The surface this nanobody covers on a Caudoviricetes minor tail protein is built from a short strand, an acidic loop and one face of a helix, with a more distant stretch of the chain at its side.

Target sequence: MGTSKQFSTTVPIEPDADIEAARWLARESFERTADNRGMKIHDYTETIVPAADIPPKMGEHLPLPIDAYVWYRFTAVGRVDDDLAAWFTAESQHRNEVNAHAKSV

Starting nanobody: ELQLVESGGGLVQAGGSLTVSCAASGRTSSIYAMGWSRQAPGKERELVAVINNYGRIRYADTVKGRFTISRDNAKNTLYLQMNSLKPEDTAMYYCAALRASLYIRTYWGQGTQVTVSG

Backbone model:
């Protein structure tokens, strides 16, 4: 038996950015967030989100207009596998003491 | 503001080796990855190698096994050791730093030319 959870994050990437490196960085940060919760990433996808579909609030503090960015949505399913679930139950008390910094890209 | 300065480029014979360096100075907060990209005349800029804050590394398939990226955090310096160089490695090599906060921005250096003669 495993617990599963969908993860999704939407990230604006500036024009003239190193898109390939930016996508890799976002993937690595996303995988780190899942690992901190005792999960492994499955069913990973990347999609480009049209700027018209981005809520205006997400652009509120950006230095450029929303439509100047390329918006990537990263999605995955995190699962706690059965063997990991048993191990994670034993380890979860340790993580509660140090679990302070989950960051999105 | 963050500044990136590359050095170490030059002319080298095919099969030879060269190390390029990138010194970072100024505001380095929120830099989550650094890397190298290259651009040959008439071609698009392409990622060569990138290293993140946790030491995870990605290489382009065309350089795997020949190039090594490394970082000296004490000196804020990024290196690219290039071995077994080929004429097709000829390009301007750019250092890049990826800052990730509310958005992802790349800071680019001025580039250092690497020319591999056959």
């Amino acid at each position: 038996m495993g617990t599963s959870k969908q993860f999704s994050t939407t990230v604006p990437i500036e024009p003239d950015a190193d898109i390939e490196a930016a996508r890799w960085l976002a993937r690595e940060s996303f995988e780190r967030t899942a690992d901190n919760r005792g999960m492994k990433i499955h069913d990973y996808t990347e999609t480009i989100v049209p700027a018209a579909d981005i809520p205006p609030k997400m652009g509120e503090h950006l230095p450029l207009p929303i439509d100047a960015y390329v918006w990537y949505r990263f999605t995955a399913v995190g699962r706690v596998d059965d063997d990991l679930a048993a191990w994670f139950t034993a380890e979860s008390q340790h993580r509660n003491e140090v679990n302070a910094h989950a960051k999105s890209v | 503001e963050l500044q990136l300065v590359e050095s170490g480029g030059g002319l080298v014979q095919a099969g030879g080796s060269l190390t390029v360096s990138c010194a970072a100075s100024g505001r380095t907060s929120s830099i989550y990855a650094m890397g190298w990209s290259r651009q040959a005349p008439g071609k698009e800029r392409e990622l060569v190698a990138v290293i993140n804050n946790y030491g995870r590394i990605r290489y382009a398939d065309t350089v795997k096994g020949r190039f090594t990226i490394s970082r000296d955090n004490a000196k804020n310096t990024l290196y690219l050791q290039m071995n077994s160089l080929k004429p097709e490695d000829t390009a301007m090599y750019y250092c890049a730093a990826l800052r990730a906060s509310l958005y992802i921005r790349t800071y680019w250096g001025q580039g250092t030319q690497v020319t591999v003669s056959g």

On the target, the strand runs from Val11 to Ile13, and the loop carries Glu14, Asp16, Ala17 and Asp18. The helix presents nonpolar Ala21, Ala22, Trp24 and Leu25 among charged Glu20, Glu28 and Arg32. Leu62, Pro63 and Tyr69 complete the site. All structures and binding effects described here are computed, not measured. Each variant makes one or more swaps in the binder, starting from the best design so far, and is compared with that design.

## Variant 1: Leu102→Gly

Leu102, in CDR3, only grazes target Pro12, His61 and Leu62. The swap leaves predicted binding about the same and is not kept. Glycine still brushes Pro12 and Leu62, and the leucine side chain seems to add little.

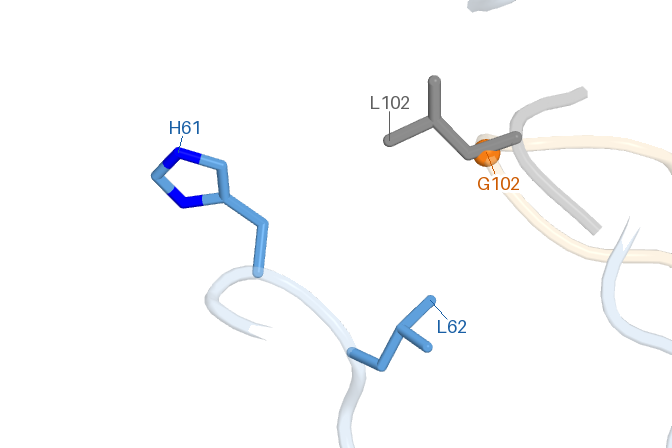
Leu102→Gly near target His61 and Leu62, with the old side chain gray, the new one orange and target residues blue. The close-ups each come from a single predicted structure, whose polar contacts are dashed; the discussion ignores those that don't recur across predictions.

## Variant 2: Ala33→Met

Ala33 of CDR1 rests against Leu25 on the target helix. With methionine, the nanobody is predicted to bind far more weakly. No reliable bound structure emerges, probably because a long side chain cannot fit where a methyl group already reaches the helix.

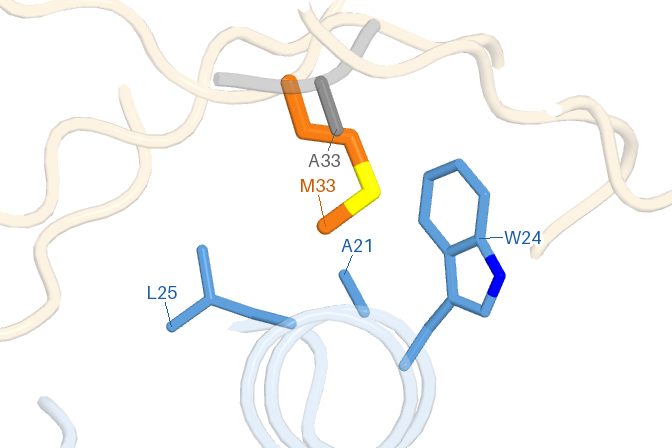
Ala33→Met beside target Ala21, Trp24 and Leu25.

## Variant 3: Tyr103→Gly

In CDR3, Tyr103 lies against target Pro12, Glu14, Leu62, Pro63 and Tyr69. The swap is predicted to impair binding. The binder's placement becomes uncertain, plausibly because glycine has nothing to replace a ring that spans two stretches of the target chain.

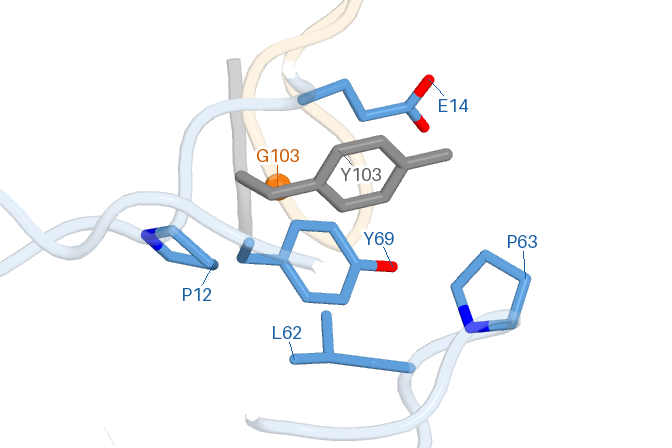
Tyr103→Gly among target Pro12, Glu14, Leu62, Pro63 and Tyr69.

## Variant 4: Thr106→Arg

Thr106 of CDR3 touches target Ala17 and Asp18 and hydrogen-bonds to the Asp18 backbone. Arginine is predicted to be highly damaging, and its contacts cannot be assigned. A positive charge might seem to suit an acidic loop, but arginine is probably too long for so close an approach to the backbone.

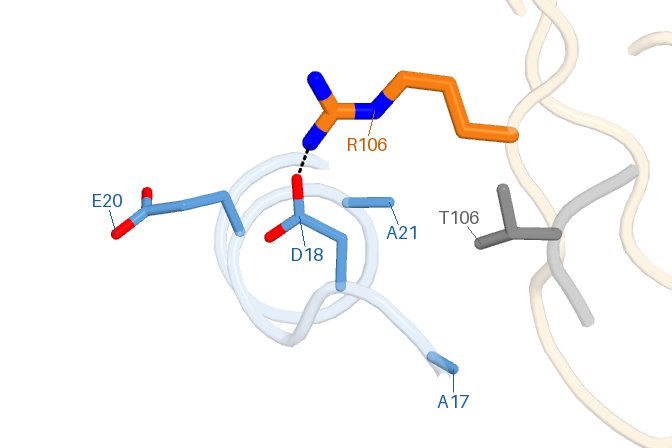
Thr106→Arg beside target Ala17, Asp18, Glu20 and Ala21.

## Variant 5: Leu98→Asn + Arg105→Lys + Thr106→Ile

Within CDR3, Leu98 covers target Ala21, Ala22 and Leu25, Arg105 forms a salt bridge with target Glu14, and Thr106 bonds to the target's Asp18 backbone. This variant comes out far behind in the prediction, with no dependable binding geometry. It puts a polar amide on a nonpolar patch, shortens a charged side chain and removes a hydroxyl. Any of these could contribute.

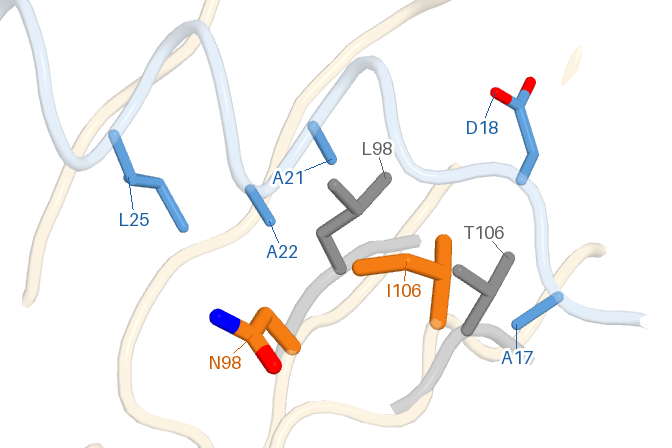
Thr106→Ile and Leu98→Asn with target Ala17, Asp18, Ala21, Ala22 and Leu25.

## Variant 6: Tyr54→Phe

Tyr54, in CDR2, leans on target Arg32 and hydrogen-bonds to it. Removing its hydroxyl is predicted to be tolerated, with no clear gain, so the starting design stands. Phenylalanine keeps the packing, and binder Arg56 gains a salt bridge with target Glu31. The lost hydrogen bond appears either minor or compensated.

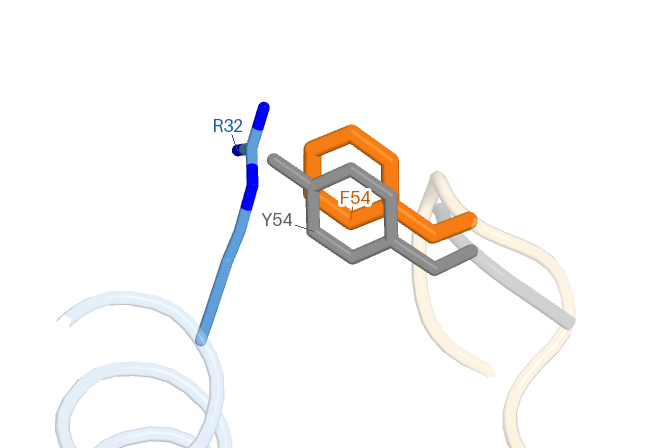
Tyr54→Phe next to target Arg32.

## Variant 7: Asn52→Ser + Tyr54→Arg + Arg56→Ser

In CDR2, Asn52 and Arg56 both touch target Trp24, Arg56 pairs with target Glu28, and Tyr54 meets target Arg32. Predicted binding is essentially unchanged, and the swaps are not kept. Both serines contact Trp24, and Ser56 hydrogen-bonds to Glu28 in place of the salt bridge. Arg54 lies against Arg32 despite their like charges, suggesting a forgiving part of the interface.

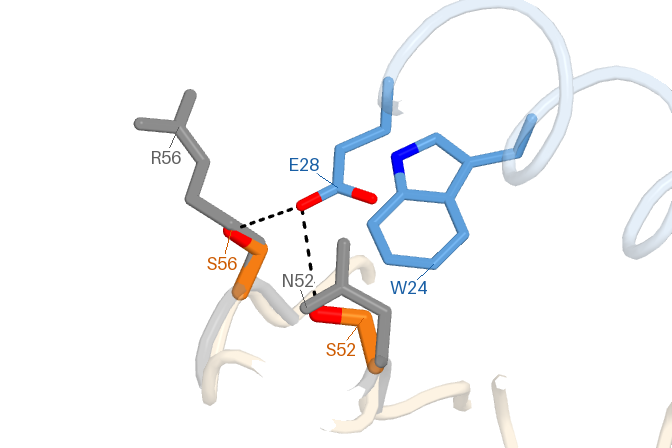
Arg56→Ser and Asn52→Ser with target Trp24 and Glu28.

## Variant 8: Tyr103→Ile

A branched aliphatic group replaces the CDR3 ring that contacts target Pro12, Glu14, Leu62, Pro63 and Tyr69. The variant is predicted to bind more weakly, and its position on the target is unclear. Hydrophobicity alone seems insufficient here, since isoleucine lacks both the reach of tyrosine and the flat face that stacks well on prolines.

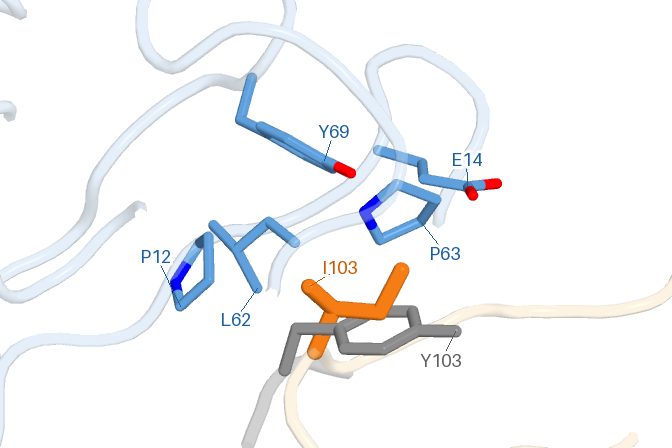
Tyr103→Ile among target Pro12, Glu14, Leu62, Pro63 and Tyr69.

## Variant 9: Tyr54→Glu

An acid replaces the CDR2 tyrosine that touches and hydrogen-bonds to target Arg32. The variant comes out about level in the prediction and is not carried forward. Glu54 forms a salt bridge with Arg32, while binder Arg58 loses its packing and salt bridge with target Glu20. One ion pair may simply offset the other.

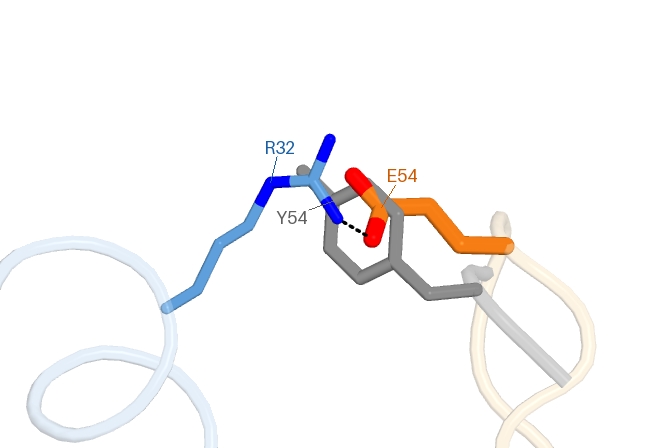
Tyr54→Glu next to target Arg32.

## Variant 10: Thr106→Leu

Leucine takes the place of the CDR3 threonine that sits against target Ala17 and Asp18. The swap is predicted to impair binding severely, leaving no trustworthy model of the complex. Leucine is bulkier and has no hydroxyl to offer the Asp18 backbone, and either difference could be responsible.

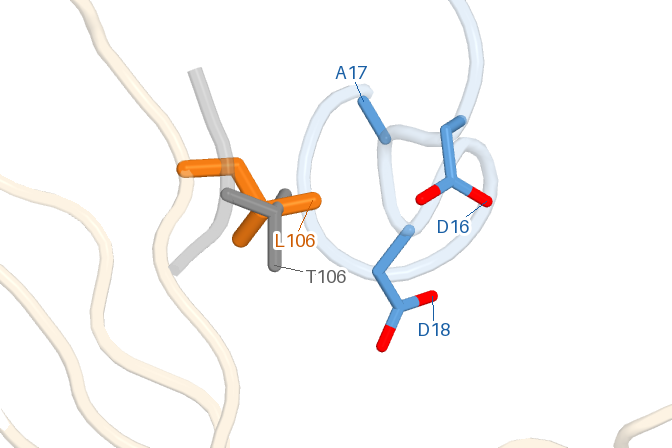
Thr106→Leu, laid onto the earlier design's pose, with target Asp16, Ala17 and Asp18.

## Variant 11: Tyr54→Arg + Ser101→Thr + Tyr103→Glu

Tyr54 of CDR2 meets target Arg32. In CDR3, Ser101 has no consistent partner, while Tyr103 covers the patch around target Pro12 and Pro63. Together the swaps are predicted to be very damaging, and the new contacts are unresolved. Glu103 is a reasonable suspect, as it removes the ring and brings negative charge toward target Glu14, but its effect is not isolated.

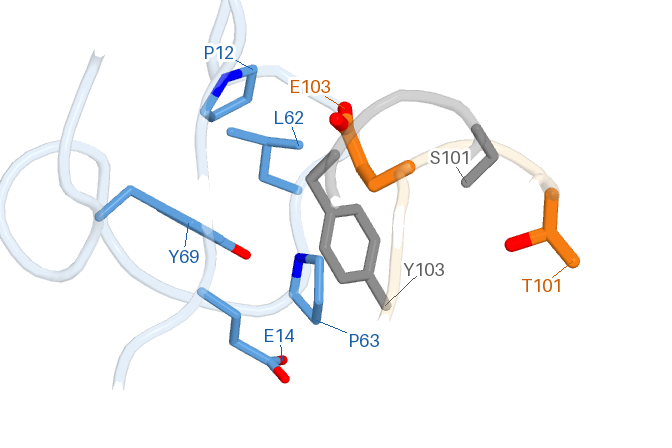
Tyr103→Glu and Ser101→Thr, laid onto the earlier design's pose, with target Pro12, Glu14, Leu62, Pro63 and Tyr69.

## Variant 12: Thr106→Val

Valine has nearly the shape of Thr106, the CDR3 residue bonded to the target's Asp18 backbone, but carries a methyl in place of the hydroxyl. It comes out far behind in the prediction, without a settled binding mode. Because size hardly changes, the missing hydrogen bond is the likeliest cause.

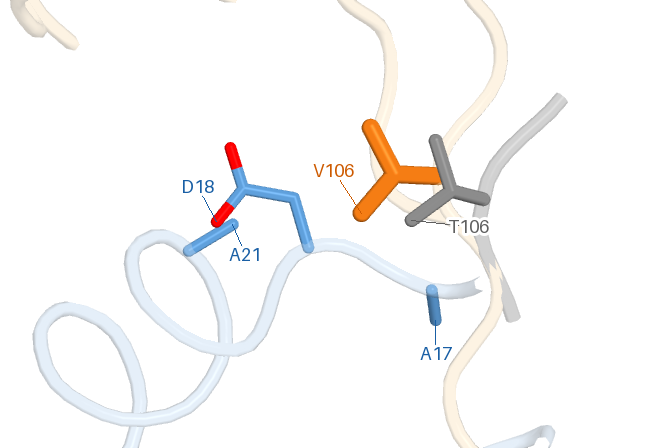
Thr106→Val beside target Ala17, Asp18 and Ala21.

## Variant 13: Arg56→Gly + Arg58→Lys + Leu102→Gly

Arg56 and Arg58 of CDR2 both touch target Trp24 and form salt bridges with target Glu28 and Glu20, respectively. Leu102 of CDR3 makes only glancing contacts. The combination is predicted to bind more tightly and becomes the best design so far.

Lys58 rests on Trp24, Gly56 just reaches it, and Gly102 skims target Pro12, Leu62 and His101. Both salt bridges disappear, as does one between binder framework Arg45 and target Asp16, so the contacts do not explain the gain. Leu102→Gly alone is neutral in the prediction, and no single swap can be credited.

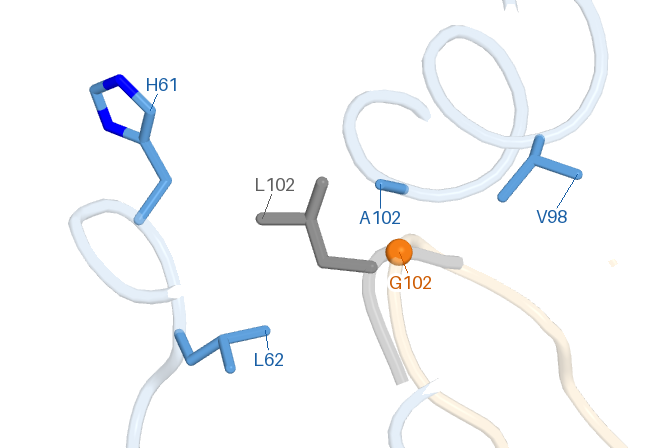
Leu102→Gly with target His61, Leu62, Val98 and Ala102.

## Variant 14: Thr106→Ser

In CDR3, Thr106 still touches target Ala17 and Asp18 and bonds to the Asp18 backbone. Serine is predicted to improve binding and is carried forward. It retains the hydrogen bond and the Ala17 contact, though it no longer presses against Asp18. Taken with the arginine, leucine and valine variants, this suggests a tight spot suited to a hydroxyl with little bulk around it.

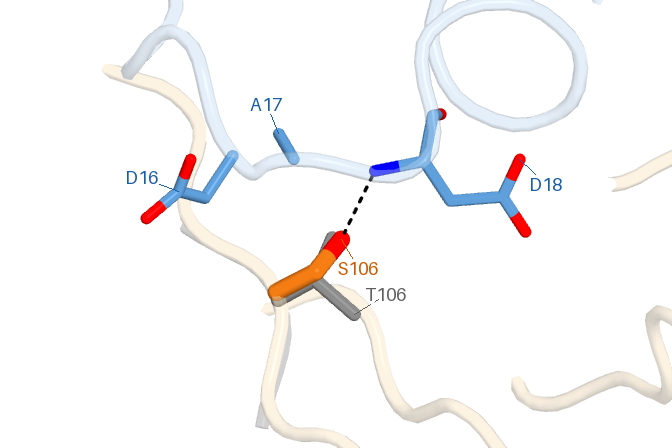
Thr106→Ser beside target Asp16, Ala17 and Asp18.

## Variant 15: Ile104→Thr

Ile104 of CDR3 makes backbone-to-backbone hydrogen bonds with target Pro12 and Glu14, and nestles against target Ile13 and Ala22. The threonine variant is predicted to bind much more weakly and cannot be placed reliably. Threonine could make the same backbone bonds, so the loss probably reflects a smaller, more polar side chain in a nonpolar site.

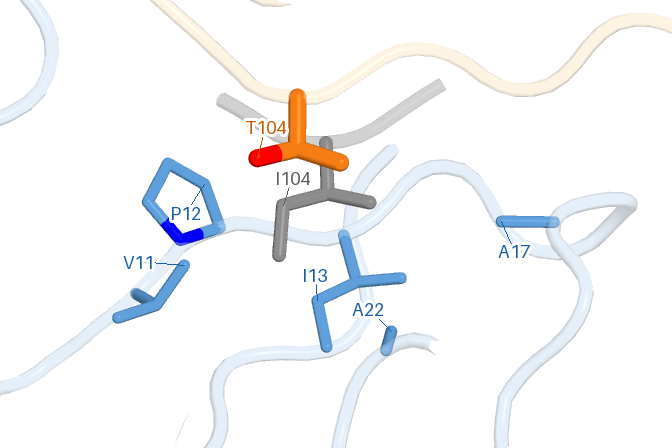
Ile104→Thr, laid onto the earlier design's pose, with target Val11, Pro12, Ile13, Ala17 and Ala22.

## Variant 16: Asn52→Asp + Tyr54→Gly + Lys58→Tyr

In CDR2, Asn52 and Lys58 contact target Trp24, and Tyr54 lies along target Arg32. These swaps are predicted to impair binding greatly, and no clear bound arrangement remains. Repulsion between Asp52 and target Glu28, loss of the ring at 54 and crowding by Tyr58 are all possible, but cannot be told apart.

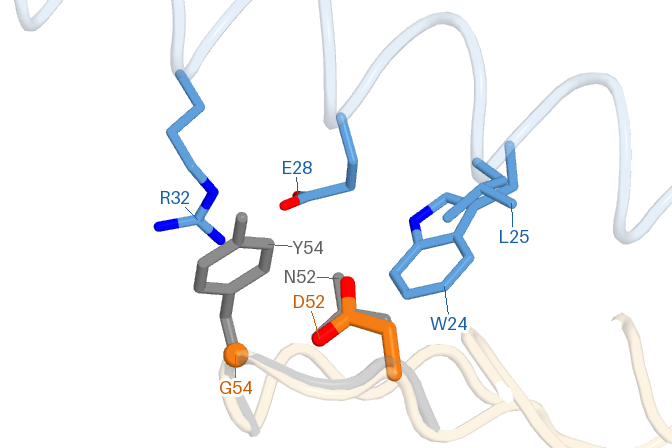
Asn52→Asp and Tyr54→Gly, laid onto the earlier design's pose, with target Trp24, Leu25, Glu28 and Arg32.

## Variant 17: Gly102→Ser

Gly102 of CDR3 has only faint contact with target Pro12 and Leu62. Serine comes out far behind in the prediction, with the complex poorly defined. The contacts do not account for this. Nor does a simple need for glycine, since leucine does about as well as glycine in the starting design.

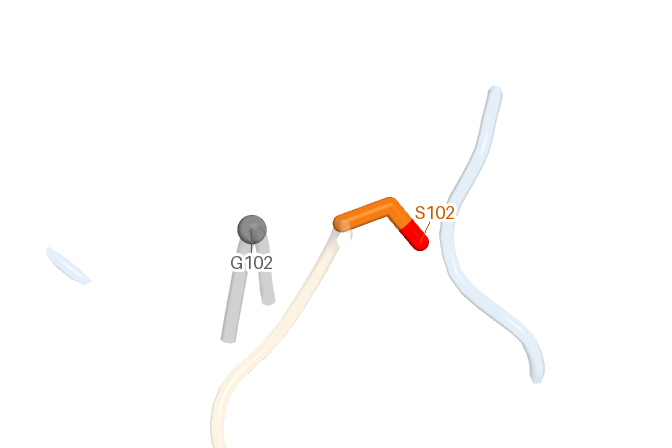
Gly102→Ser, laid onto the earlier design's pose, with no target residue close enough to be drawn.

## Variant 18: Tyr32→Ser

Tyr32, in CDR1, only brushes target Leu25. The swap is predicted to be advantageous, and this variant becomes the best design so far. Ser32 sits against Leu25. Elsewhere in the binder, Ser37 gains a hydrogen bond to target Asp18, Val50 a contact with target Ala21, and Leu98 one with Leu25. Removing the bulky ring may let the nanobody settle closer to the helix.

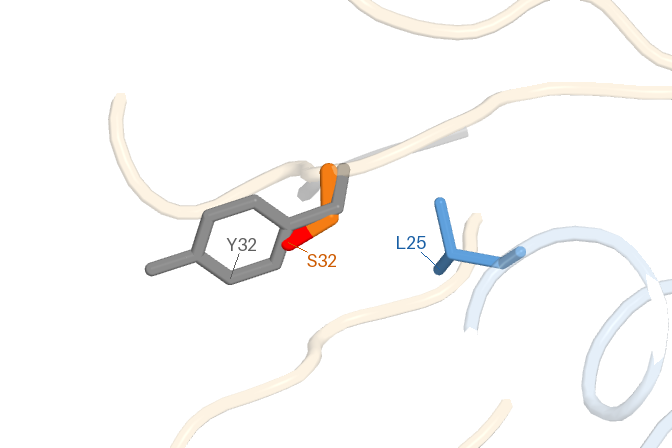
Tyr32→Ser next to target Leu25.

## Variant 19: Ser106→Val

Ser106 of CDR3 touches target Ala17 and hydrogen-bonds to the target's Asp18 backbone. Valine is predicted to be strongly damaging, so serine stays. The new contacts are uncertain, but the result again points to the hydroxyl, now in a different sequence background.

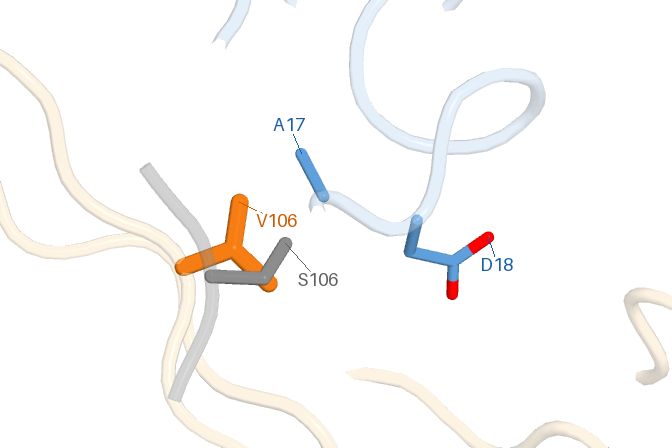
Ser106→Val, laid onto the earlier design's pose, with target Ala17 and Asp18.

## The best design overall

Variant 18 ranks highest, carrying Tyr32→Ser + Arg56→Gly + Arg58→Lys + Leu102→Gly + Thr106→Ser. It is predicted to bind far more tightly than the starting nanobody, and its interface is modelled with moderate confidence.

Final sequence: ELQLVESGGGLVQAGGSLTVSCAASGRTSSISAMGWSRQAPGKERELVAVINNYGGIKYADTVKGRFTISRDNAKNTLYLQMNSLKPEDTAMYYCAALRASGYIRSYWGQGTQVTVSG

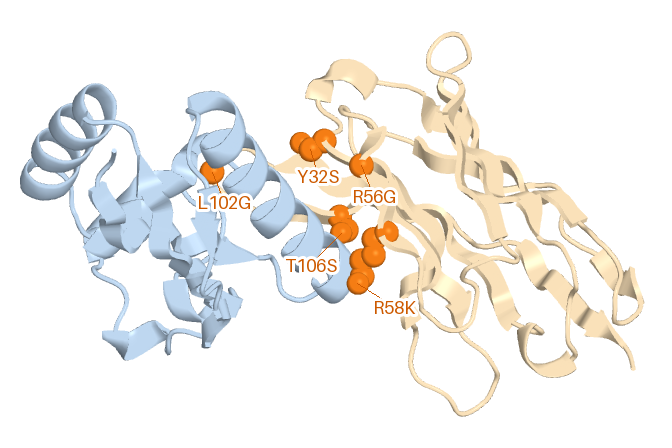
The whole final complex, with the target pale blue, the binder pale orange and the side chains that differ from the start as orange spheres.

## What this target wants from a binder

The predictions favor a CDR3 that closely follows the target's strand and acidic loop. That means tyrosine at binder position 103 for the proline-containing patch, nonpolar isoleucine at 104 between strand and helix, and a small hydroxyl-bearing residue at 106, preferably serine, for the target's Asp18 backbone. Binder Leu98 on the helix, Arg105 at target Glu14, and framework Ser37 and Trp108 at the acidic loop support the modelled interface, though none is varied alone.

Facing target Leu25, the predictions favor small CDR1 residues, serine at 32 and alanine at 33. CDR2 allows more choice. Position 54 accepts tyrosine, phenylalanine or glutamate, and the best design covers target Trp24 without the starting salt bridges from 56 and 58.

The changes they disfavor are bulk at 33, loss of the ring at 103, a smaller polar residue at 104, and a large or purely nonpolar side chain at 106. Serine at 102 and the combination Asn52→Asp + Tyr54→Gly + Lys58→Tyr are also best avoided. Although this surface is acidic, close fit and hydrogen bonding to its backbone appear to matter more to predicted binding than additional charge pairs.